# Mutating a minibinder against an Actinomyces glyoxalase-like protein

The target was a glyoxalase-like domain-containing protein from Actinomyces.

Target sequence: MQLGHVIYKVKDLSRAVADFEARGFAVEYGTVKRPYNALIYFSSGPYLELLARAGMPSLLGRLLALGPRGGAARRFLSWDRGPEGVCGLCLEGDASELEEGTTLLSSKGLRLKPKRVDPHGRELRYEVFFPDDVALPFLMSHFSTEPRPRDFTHPNGSAPSPTSPTRCPSASGTPSSG

Starting binder: MIKFREKDIKKAAKIFKNFAKYLKKLIKKNSSLSSKLKKYLRKKIDKLIKEFDEFKKDLKLLIK

Predicted starting complex, target first:
Amino acid sequence: MQLGHVIYKVKDLSRAVADFEARGFAVEYGTVKRPYNALIYFSSGPYLELLARAGMPSLLGRLLALGPRGGAARRFLSWDRGPEGVCGLCLEGDASELEEGTTLLSSKGLRLKPKRVDPHGRELRYEVFFPDDVALPFLMSHFSTEPRPRDFTHPNGSAPSPTSPTRCPSASGTPSSG
Amino acid sequence: MIKFREKDIKKAAKIFKNFAKYLKKLIKKNSSLSSKLKKYLRKKIDKLIKEFDEFKKDLKLLIK
Repeated sequence: MQLGHVIYKVKDLSRAVADFEARGFAVEYGTVKRPYNALIYFSSGPYLELLARAGMPSLLGRLLALGPRGGAARRFLSWDRGPEGVCGLCLEGDASELEEGTTLLSSKGLRLKPKRVDPHGRELRYEVFFPDDVALPFLMSHFSTEPRPRDFTHPNGSAPSPTSPTRCPSASGTPSSG
Repeated sequence: MIKFREKDIKKAAKIFKNFAKYLKKLIKKNSSLSSKLKKYLRKKIDKLIKEFDEFKKDLKLLIK
């Protein structure tokens, strides 16, 4: 598995997006309609997720937190009700890596197969595993389509680290022939 | 007003460091893993540590 992203809780998503955009960062909402998160990519490798809500109803979450699978509910409640700031860590991998990580970290947790449509119209399907121990990072598969931009510099000129995990773009070399 | 600050990088680093220590301990204690597989998994953890150190450089771009 590789490092996927860090979650930064925000209370007001549109305000947070505007604040980062005012400092010259490109910020992409996760969905067009009723967004609950937004992404700050670095052209390859891990990214930052701004998260306004995980969407766990407070009463339901408190009830589920008392039950045998309460770990996931506690995690979502902490994200929804918690202070602004860094609150989560995610690792990303292919299907076999996700299975390996799930087995190694915990046999207990919540598996989901979410999907969303990003602002470019792409359907991003993935699998996620939330260990019951909320202190542990959660795991995810790669998205069905790679959402990271290939050649990307933020409007303020910020560029990714050159040692990030490399997905080498195809060398474009159409030789000219007379 | 949302401002990503040095304290946010420190929080991310603390979460990752605690996880990496937990993983190494978990792998060491797992009696069903062969010695060869334990060594392989520890090397994967060391690679994750290097990836996180590089990601800290990306996160520092957000401070300004």

Nothing was measured in a laboratory: every structure was predicted, and every effect was judged from the computed interface.

## Trial 1: I2R + D8Y + F52I

Binder Ile2, in the opening loop, lay against target Tyr8, Ala16, Asp19 and Phe20. Binder Asp8, in the first helix, touched target Tyr8, and binder Phe52, in the second, touched target Leu3.

Predicted affinity was far lower, so the starting design remained the incumbent. The variant could not be placed reliably. A charged arginine may suit that largely nonpolar patch poorly, though any of the mutations could have been responsible.

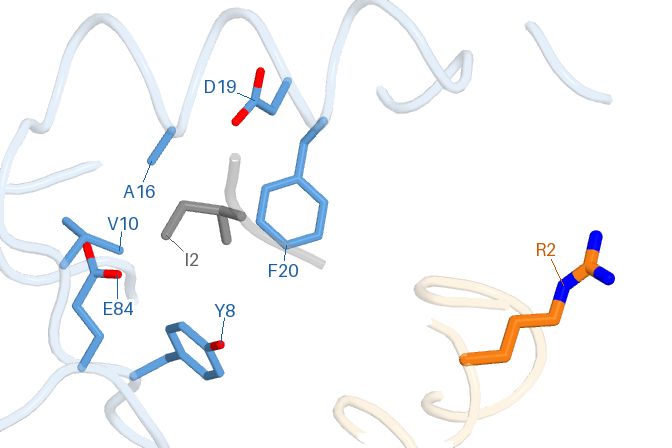
I2R overlaid on the incumbent's pose, with the old side chain gray, the new one orange, and target residues including Tyr8, Asp19 and Phe20 blue. Each close-up shows one of several predicted models, with close polar atoms joined by dashes; the text follows the consensus of the predictions, so the two can differ.

## Trial 2: F16M + F55I + L59A

Binder Phe55 nestled among target Leu3, Val6, Phe42, Pro46 and Tyr47. Binder Phe16 met target Leu89, while binder Leu59 only grazed target Leu48.

The calculation strongly disfavored this set and found no convincing binding position. Shrinking three hydrophobic side chains together probably left too little surface to bury.

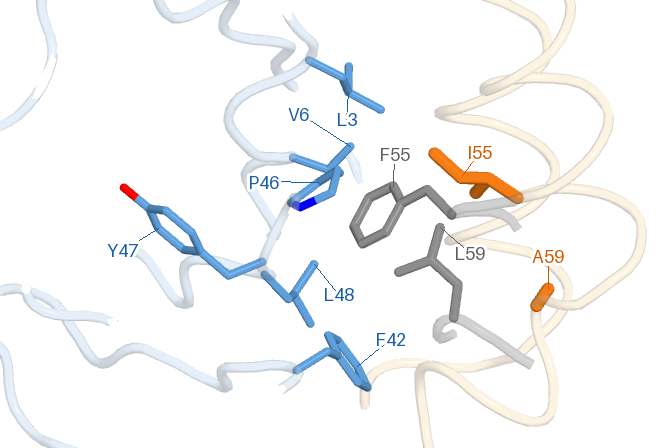
F55I and L59A overlaid on the incumbent's pose, near target Leu3, Phe42, Tyr47 and Leu48.

## Trial 3: Y22I + K57L + L62I

Binder Tyr22 rested on target Leu136, and binder Leu62 on target Phe20, Phe25, Ile40 and Phe42. Binder Lys57 had no lasting partner.

The variant was expected to be a much weaker binder. Its Ile22 still reached target Leu136, but its Ile62 lost target Ile40 while gaining a backbone hydrogen bond to target Arg23. Neighboring binder Leu61 also left target Phe42. Isoleucine branches closer to the backbone than leucine and may have fitted this pocket less well, although first-helix contacts shifted too.

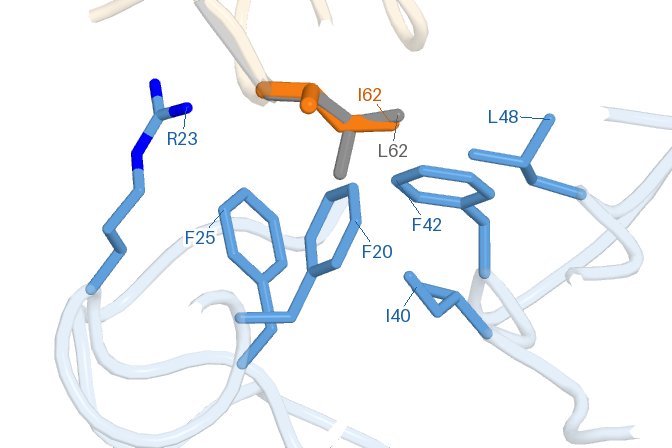
L62I among target Phe20, Arg23, Phe25, Ile40 and Phe42.

## Trial 4: K11W + F19M + L61D

Binder Lys11 touched target Val86, binder Phe19 spanned target Leu91, Leu105 and Pro137, and binder Leu61 met target Phe42 and Ser158.

Predicted affinity fell sharply, and no dependable arrangement emerged. Aspartate's charge beside target Phe42 and tryptophan's bulk beside target Val86 were plausible, untested explanations.

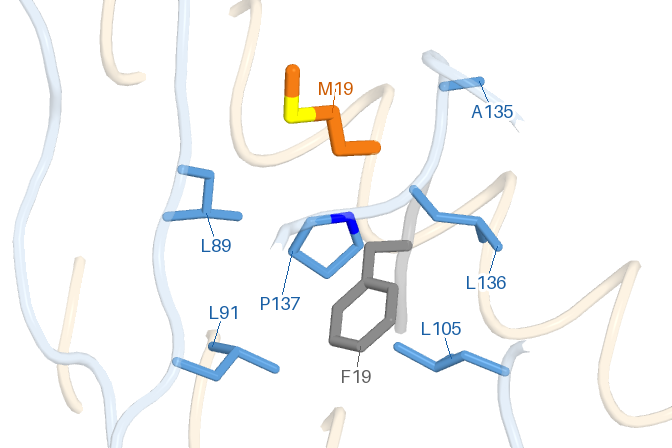
F19M near target Leu91, Leu105 and Pro137.

## Trial 5: F4Y + E51A

Binder Phe4 sat against target Tyr8, Phe20 and Leu48. Binder Glu51 touched target Gln2 and hydrogen-bonded to the backbone of target Leu3.

The pair was expected to reduce affinity greatly. Binder Tyr4 lost target Leu48, perhaps because its hydroxyl was costly to bury, and binder Ala51 could not form the side-chain hydrogen bond. Either loss could have mattered.

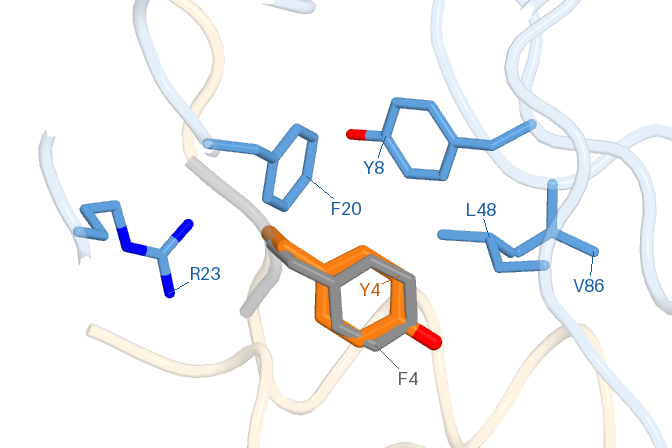
F4Y beside target Tyr8, Phe20 and Leu48.

## Trial 6: F19L + E51F

These mutations replaced the binder ring spanning target Leu91, Leu105 and Pro137, and the glutamate bonded to the backbone of target Leu3.

Predicted affinity was lower. Binder Leu19 kept only target Pro137, and binder Phe51 touched target Gln2 without the hydrogen bond. Binder Phe55 also lost target Phe42 and Tyr47. New contacts along the first helix apparently did not compensate.

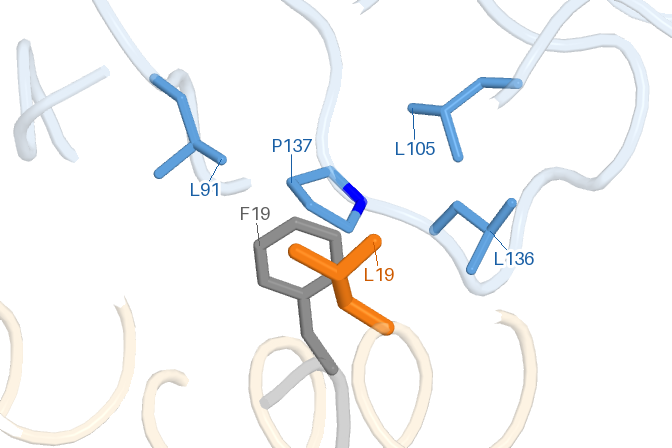
F19L with target Leu91, Leu105, Leu136 and Pro137.

## Trial 7: L23D + E51M + F55V

Binder Leu23 brushed target Leu105, binder Glu51 held the backbone of target Leu3, and binder Phe55 filled the patch around target Val6, Phe42 and Tyr47.

The combination was heavily disfavored by the calculation, with no trustworthy pose. Likely costs included a charge near nonpolar surface, a missing hydrogen bond and a valine too small to replace a ring.

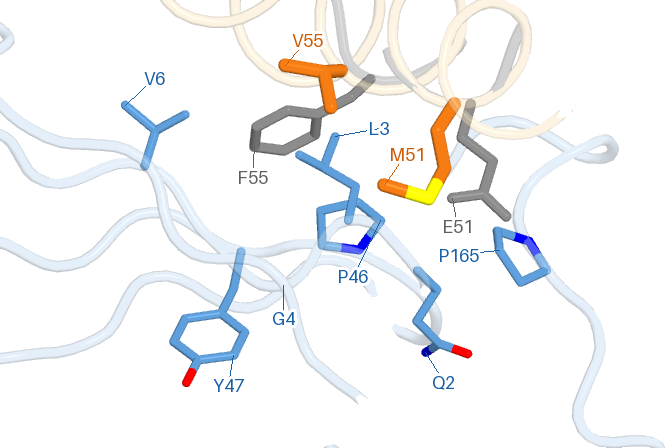
F55V and E51M overlaid on the incumbent's pose, near target Gln2, Leu3, Val6 and Tyr47.

## Trial 8: A12E + L62P

Binder Ala12 faced target Val6, and binder Leu62 occupied the pocket of target Phe20, Phe25, Ile40 and Phe42.

A far weaker binder was predicted, and its placement was uncertain. Proline tends to disrupt helices, while glutamate would bring bulk and charge to a close nonpolar contact, so both were suspects.

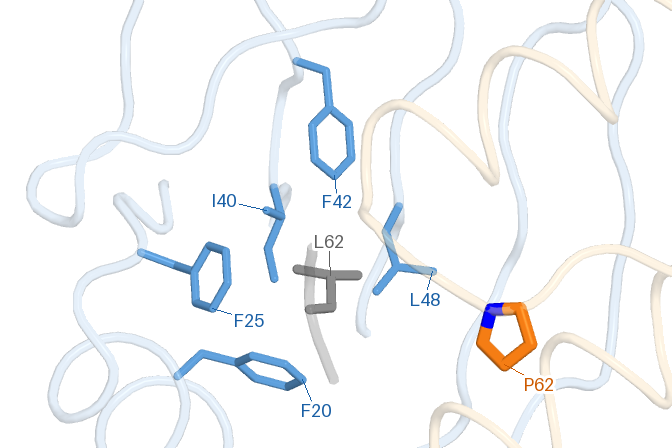
L62P overlaid on the incumbent's pose, among target Phe20, Phe25, Ile40 and Phe42.

## Trial 9: I2V + K11V

Binder Ile2 contacted target Tyr8, Ala16, Asp19 and Phe20, with its backbone hydrogen-bonded to that aspartate. Binder Lys11 leaned on target Val86.

Predicted affinity was higher, and this variant became the incumbent. Both valines preserved the earlier contacts, and binder Met1 settled against target Asp19. Valine may have been a better partner than charged lysine for target Val86, but neither mutation was tested alone.

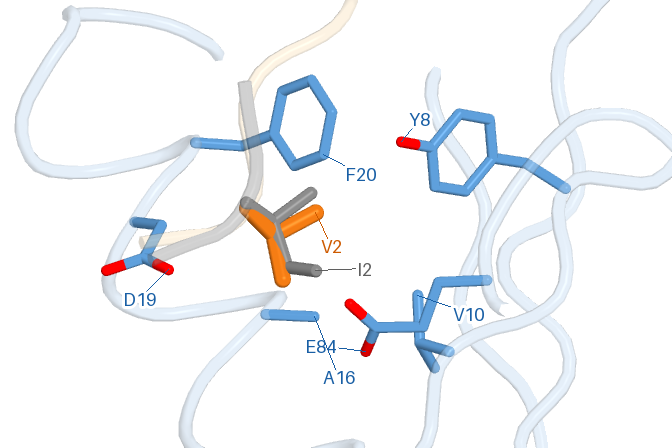
I2V beside target Tyr8, Ala16, Asp19 and Phe20.

## Trial 10: M1E + D8V + L48Y

Binder Met1 touched target Asp19, binder Asp8 touched target Tyr8, and binder Leu48 lay against target Gln2 and Leu91.

Together the mutations were expected to reduce affinity severely, and the modelled complex was too uncertain to interpret. Glutamate may have repelled target Asp19, or tyrosine may have crowded the space that leucine had occupied.

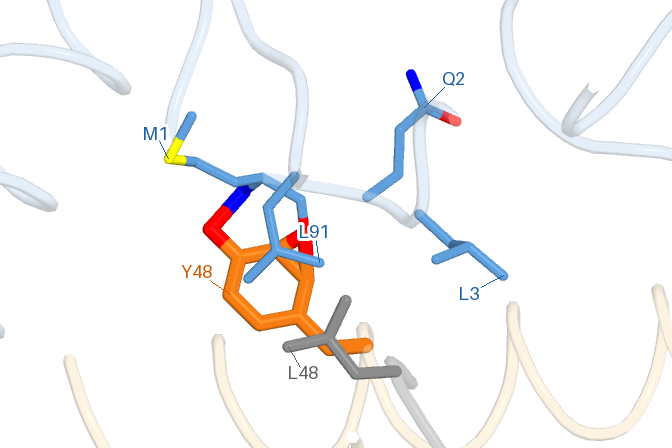
L48Y near target Met1, Gln2, Leu3 and Leu91.

## Trial 11: M1S + E6Q + K64V

Binder Met1 rested on target Asp19, binder Glu6 made no consistent contact, and the backbone of binder Lys64 hydrogen-bonded to target Arg23.

Predicted affinity was essentially unchanged, and the incumbent stayed. Binder Ser1 only skimmed the target, while binder Val64 met target Phe25. Target Arg23 exchanged backbone partners at the binder's tail for binder Val2. The chain ends seemed able to trade contacts at little cost.

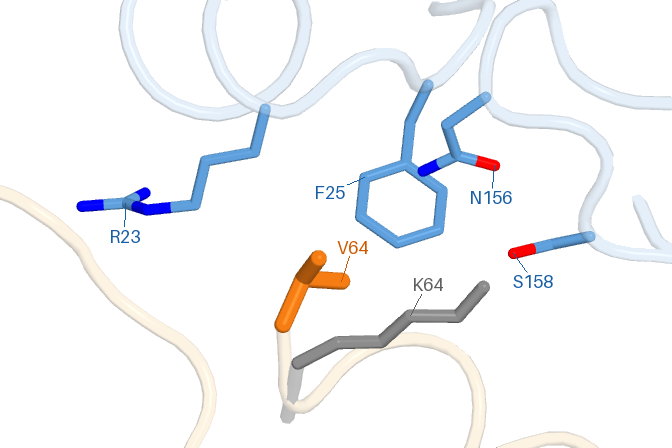
K64V near target Arg23 and Phe25.

## Trial 12: F16N + F19A + Y22K

Along the first helix, binder Phe16 touched target Leu3 and Leu89, binder Phe19 touched target Leu91, Leu105 and Pro137, and binder Tyr22 touched target Leu136.

The calculation showed no clear preference, so the incumbent was retained. Binder Asn16 kept target Leu89, binder Ala19 kept target Pro137, and binder Lys22 formed a salt bridge with target Asp133. Binder Ala12 and Ile15 gained contacts around target Val86. Those gains may have offset the removal of three aromatic rings.

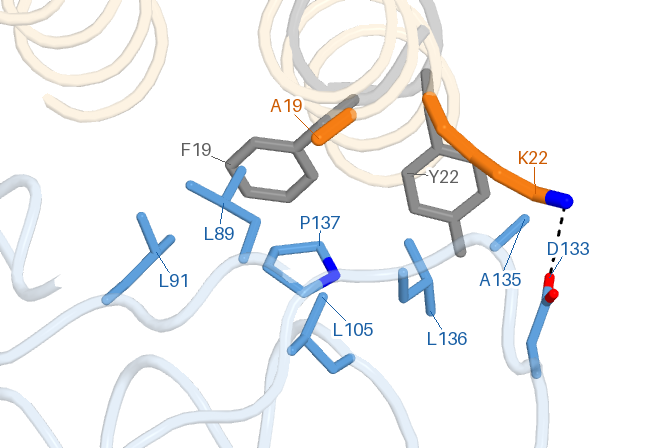
F19A and Y22K near target Asp133, Leu136 and Pro137.

## Trial 13: F19A + L23I + I63V

Binder Phe19 still spanned target Leu91, Leu105 and Pro137. One turn along, binder Leu23 hardly reached target Leu104 and Leu105. The backbone of binder Ile63 bonded to target Arg23.

This set was expected to enhance affinity and was carried forward. Binder Ala19 retained target Pro137, binder Ile23 engaged target Leu105 and Pro137, and binder Val63 had no persistent contact. As in trial 12, binder Ala12 gained target Val86, and binder Ile15 gained target Val86 and Cys87. The shared alanine may have let the helix seat differently, though the benefit could not be assigned to one mutation.

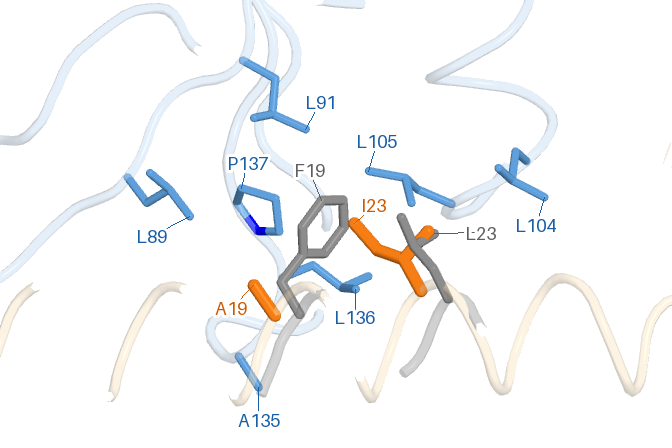
F19A and L23I beside target Leu104, Leu105 and Pro137.

## Trial 14: M1S + L41H

Binder Met1 now only brushed target Asp19, while binder Leu41, in the second helix, rested on target Leu104.

The variant was expected to be a stronger binder and became the incumbent. Its Ser1 remained marginal, but its His41 touched both target Glu100 and Leu104, and its Tyr40 gained a hydrogen bond to target Glu100. Histidine plausibly suited this boundary between acidic and nonpolar surface. M1S had earlier appeared in a neutral variant, which fitted that reading without proving it.

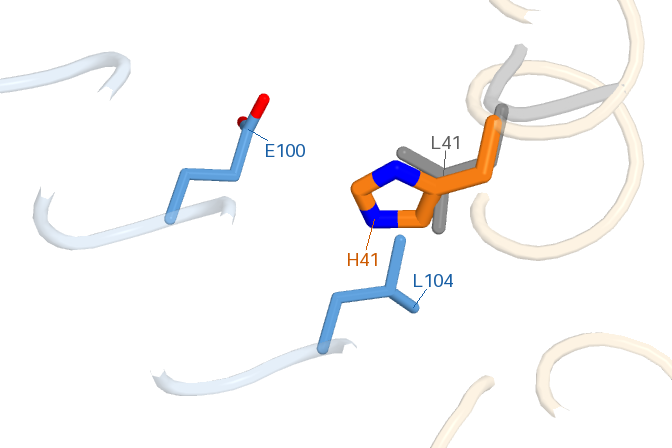
L41H with target Glu100 and Leu104.

## Trial 15: S35G + L48I + E51Q

Binder Ser35 had no regular target partner. Binder Leu48 contacted target Gln2, Leu3 and Leu91, and binder Glu51 bonded to the backbone of target Leu3.

Predicted affinity held about level, leaving the incumbent in place. Binder Ile48 kept those neighbors and added target Met1, while binder Gln51 preserved the hydrogen bond. This suggested that hydrogen bonding mattered more than charge at position 51.

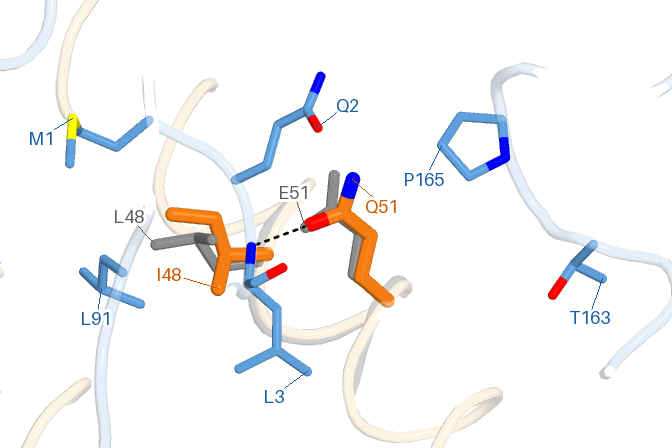
L48I and E51Q near target Met1, Gln2, Leu3 and Leu91.

## Trial 16: R5K + K47R + F52M

Binder Arg5 and Lys47 lacked stable contacts with the target, whereas binder Phe52 touched target Leu3.

The calculation neither favored nor disfavored these mutations, and they were not kept. Both basic replacements stayed unengaged, and binder Met52 still met target Leu3. Flexible, nonpolar methionine apparently substituted adequately for the ring.

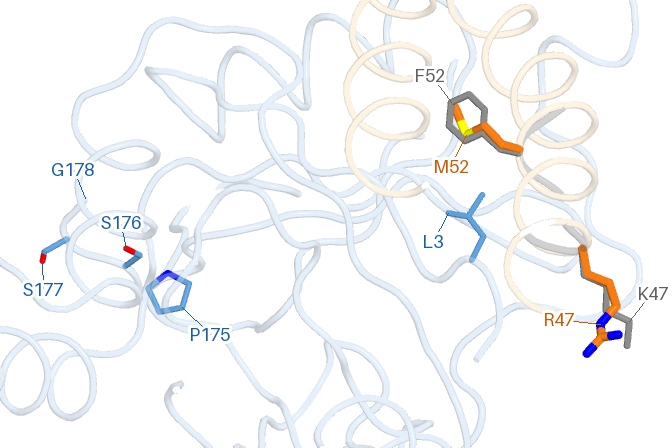
F52M and K47R with target Leu3, Pro175 and Ser176.

## Trial 17: A19L + K44R + F52I

Binder Ala19 sat against target Pro137, binder Lys44 lightly touched target Met1 and Glu100, and binder Phe52 lay on target Leu3.

Predicted affinity was much lower, and the incumbent stood. Binder Leu19 added target Leu89 and Leu136, and binder Arg44 bonded to the backbone of target Met1. However, binder Ile15 lost target Val86 and Cys87, and binder Ile52 scarcely reached target Leu3. Leucine may have undone the seating that alanine allowed. F52I, also present in trial 1, was another suspect.

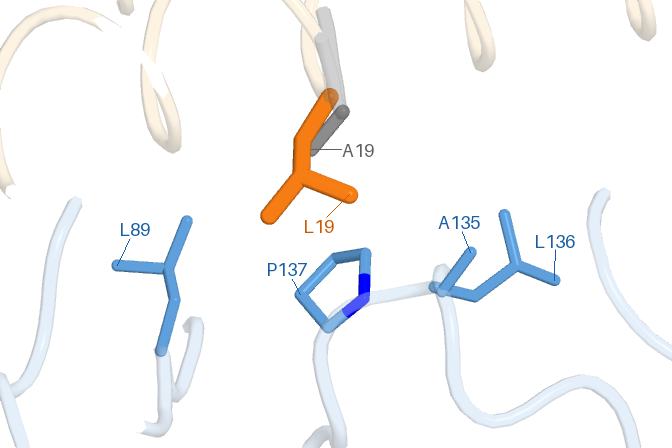
A19L near target Leu89, Leu136 and Pro137.

## The final design: M1S + I2V + K11V + F19A + L23I + L41H + I63V

The best design came from trial 14 and included the mutations from trials 9 and 13. Its predicted affinity was far higher than the starting binder's, and its interface was modelled with confidence.

Final binder: SVKFREKDIKVAAKIFKNAAKYIKKLIKKNSSLSSKLKKYHRKKIDKLIKEFDEFKKDLKLLVK

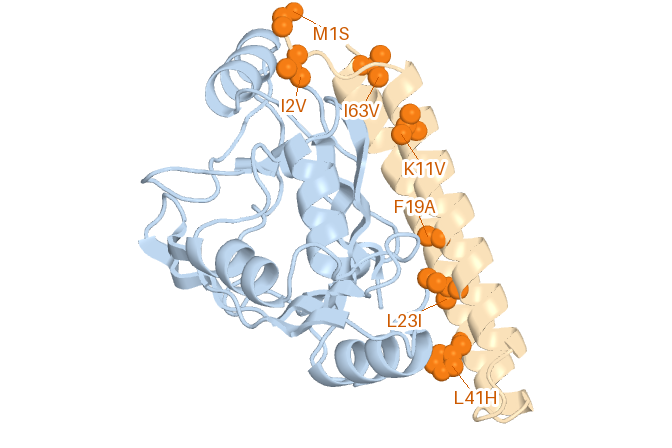
The whole final complex, with the target pale blue, the binder pale orange and side chains that differ from the start as orange spheres.

## What the predictions favored

Because mutations always came in groups, preferences at single positions remained inferences.

The predictions favored an extended hydrophobic face. In the binder's opening loop, Val2 and Phe4 covered target Tyr8 and Phe20. In its second helix, Phe55 supplied a ring for the patch around target Val6 and Tyr47, and Leu62 fitted among target Phe20, Phe25, Ile40 and Phe42. Near target Leu3, binder position 48 accepted leucine or isoleucine, and position 52 phenylalanine or methionine.

Along the first helix, the favored combination was compact and nonpolar: binder Val11, Ala12 and Ile15 against target Val86, with binder Ala19 and Ile23 against target Pro137. Polar groups suited places with a specific partner, namely glutamate or glutamine at binder position 51 for the backbone of target Leu3, and binder Tyr40 and His41 for target Glu100.

The disfavored variants argued against charges at binder positions 2, 12, 23 and 61, tyrosine at 4 or 48, leucine or methionine at 19, nonpolar residues at 51, isoleucine at 52, smaller side chains at 55, and isoleucine or proline at 62. Extra contacts at one position did not ensure higher predicted affinity when the rest of the binder lost its fit.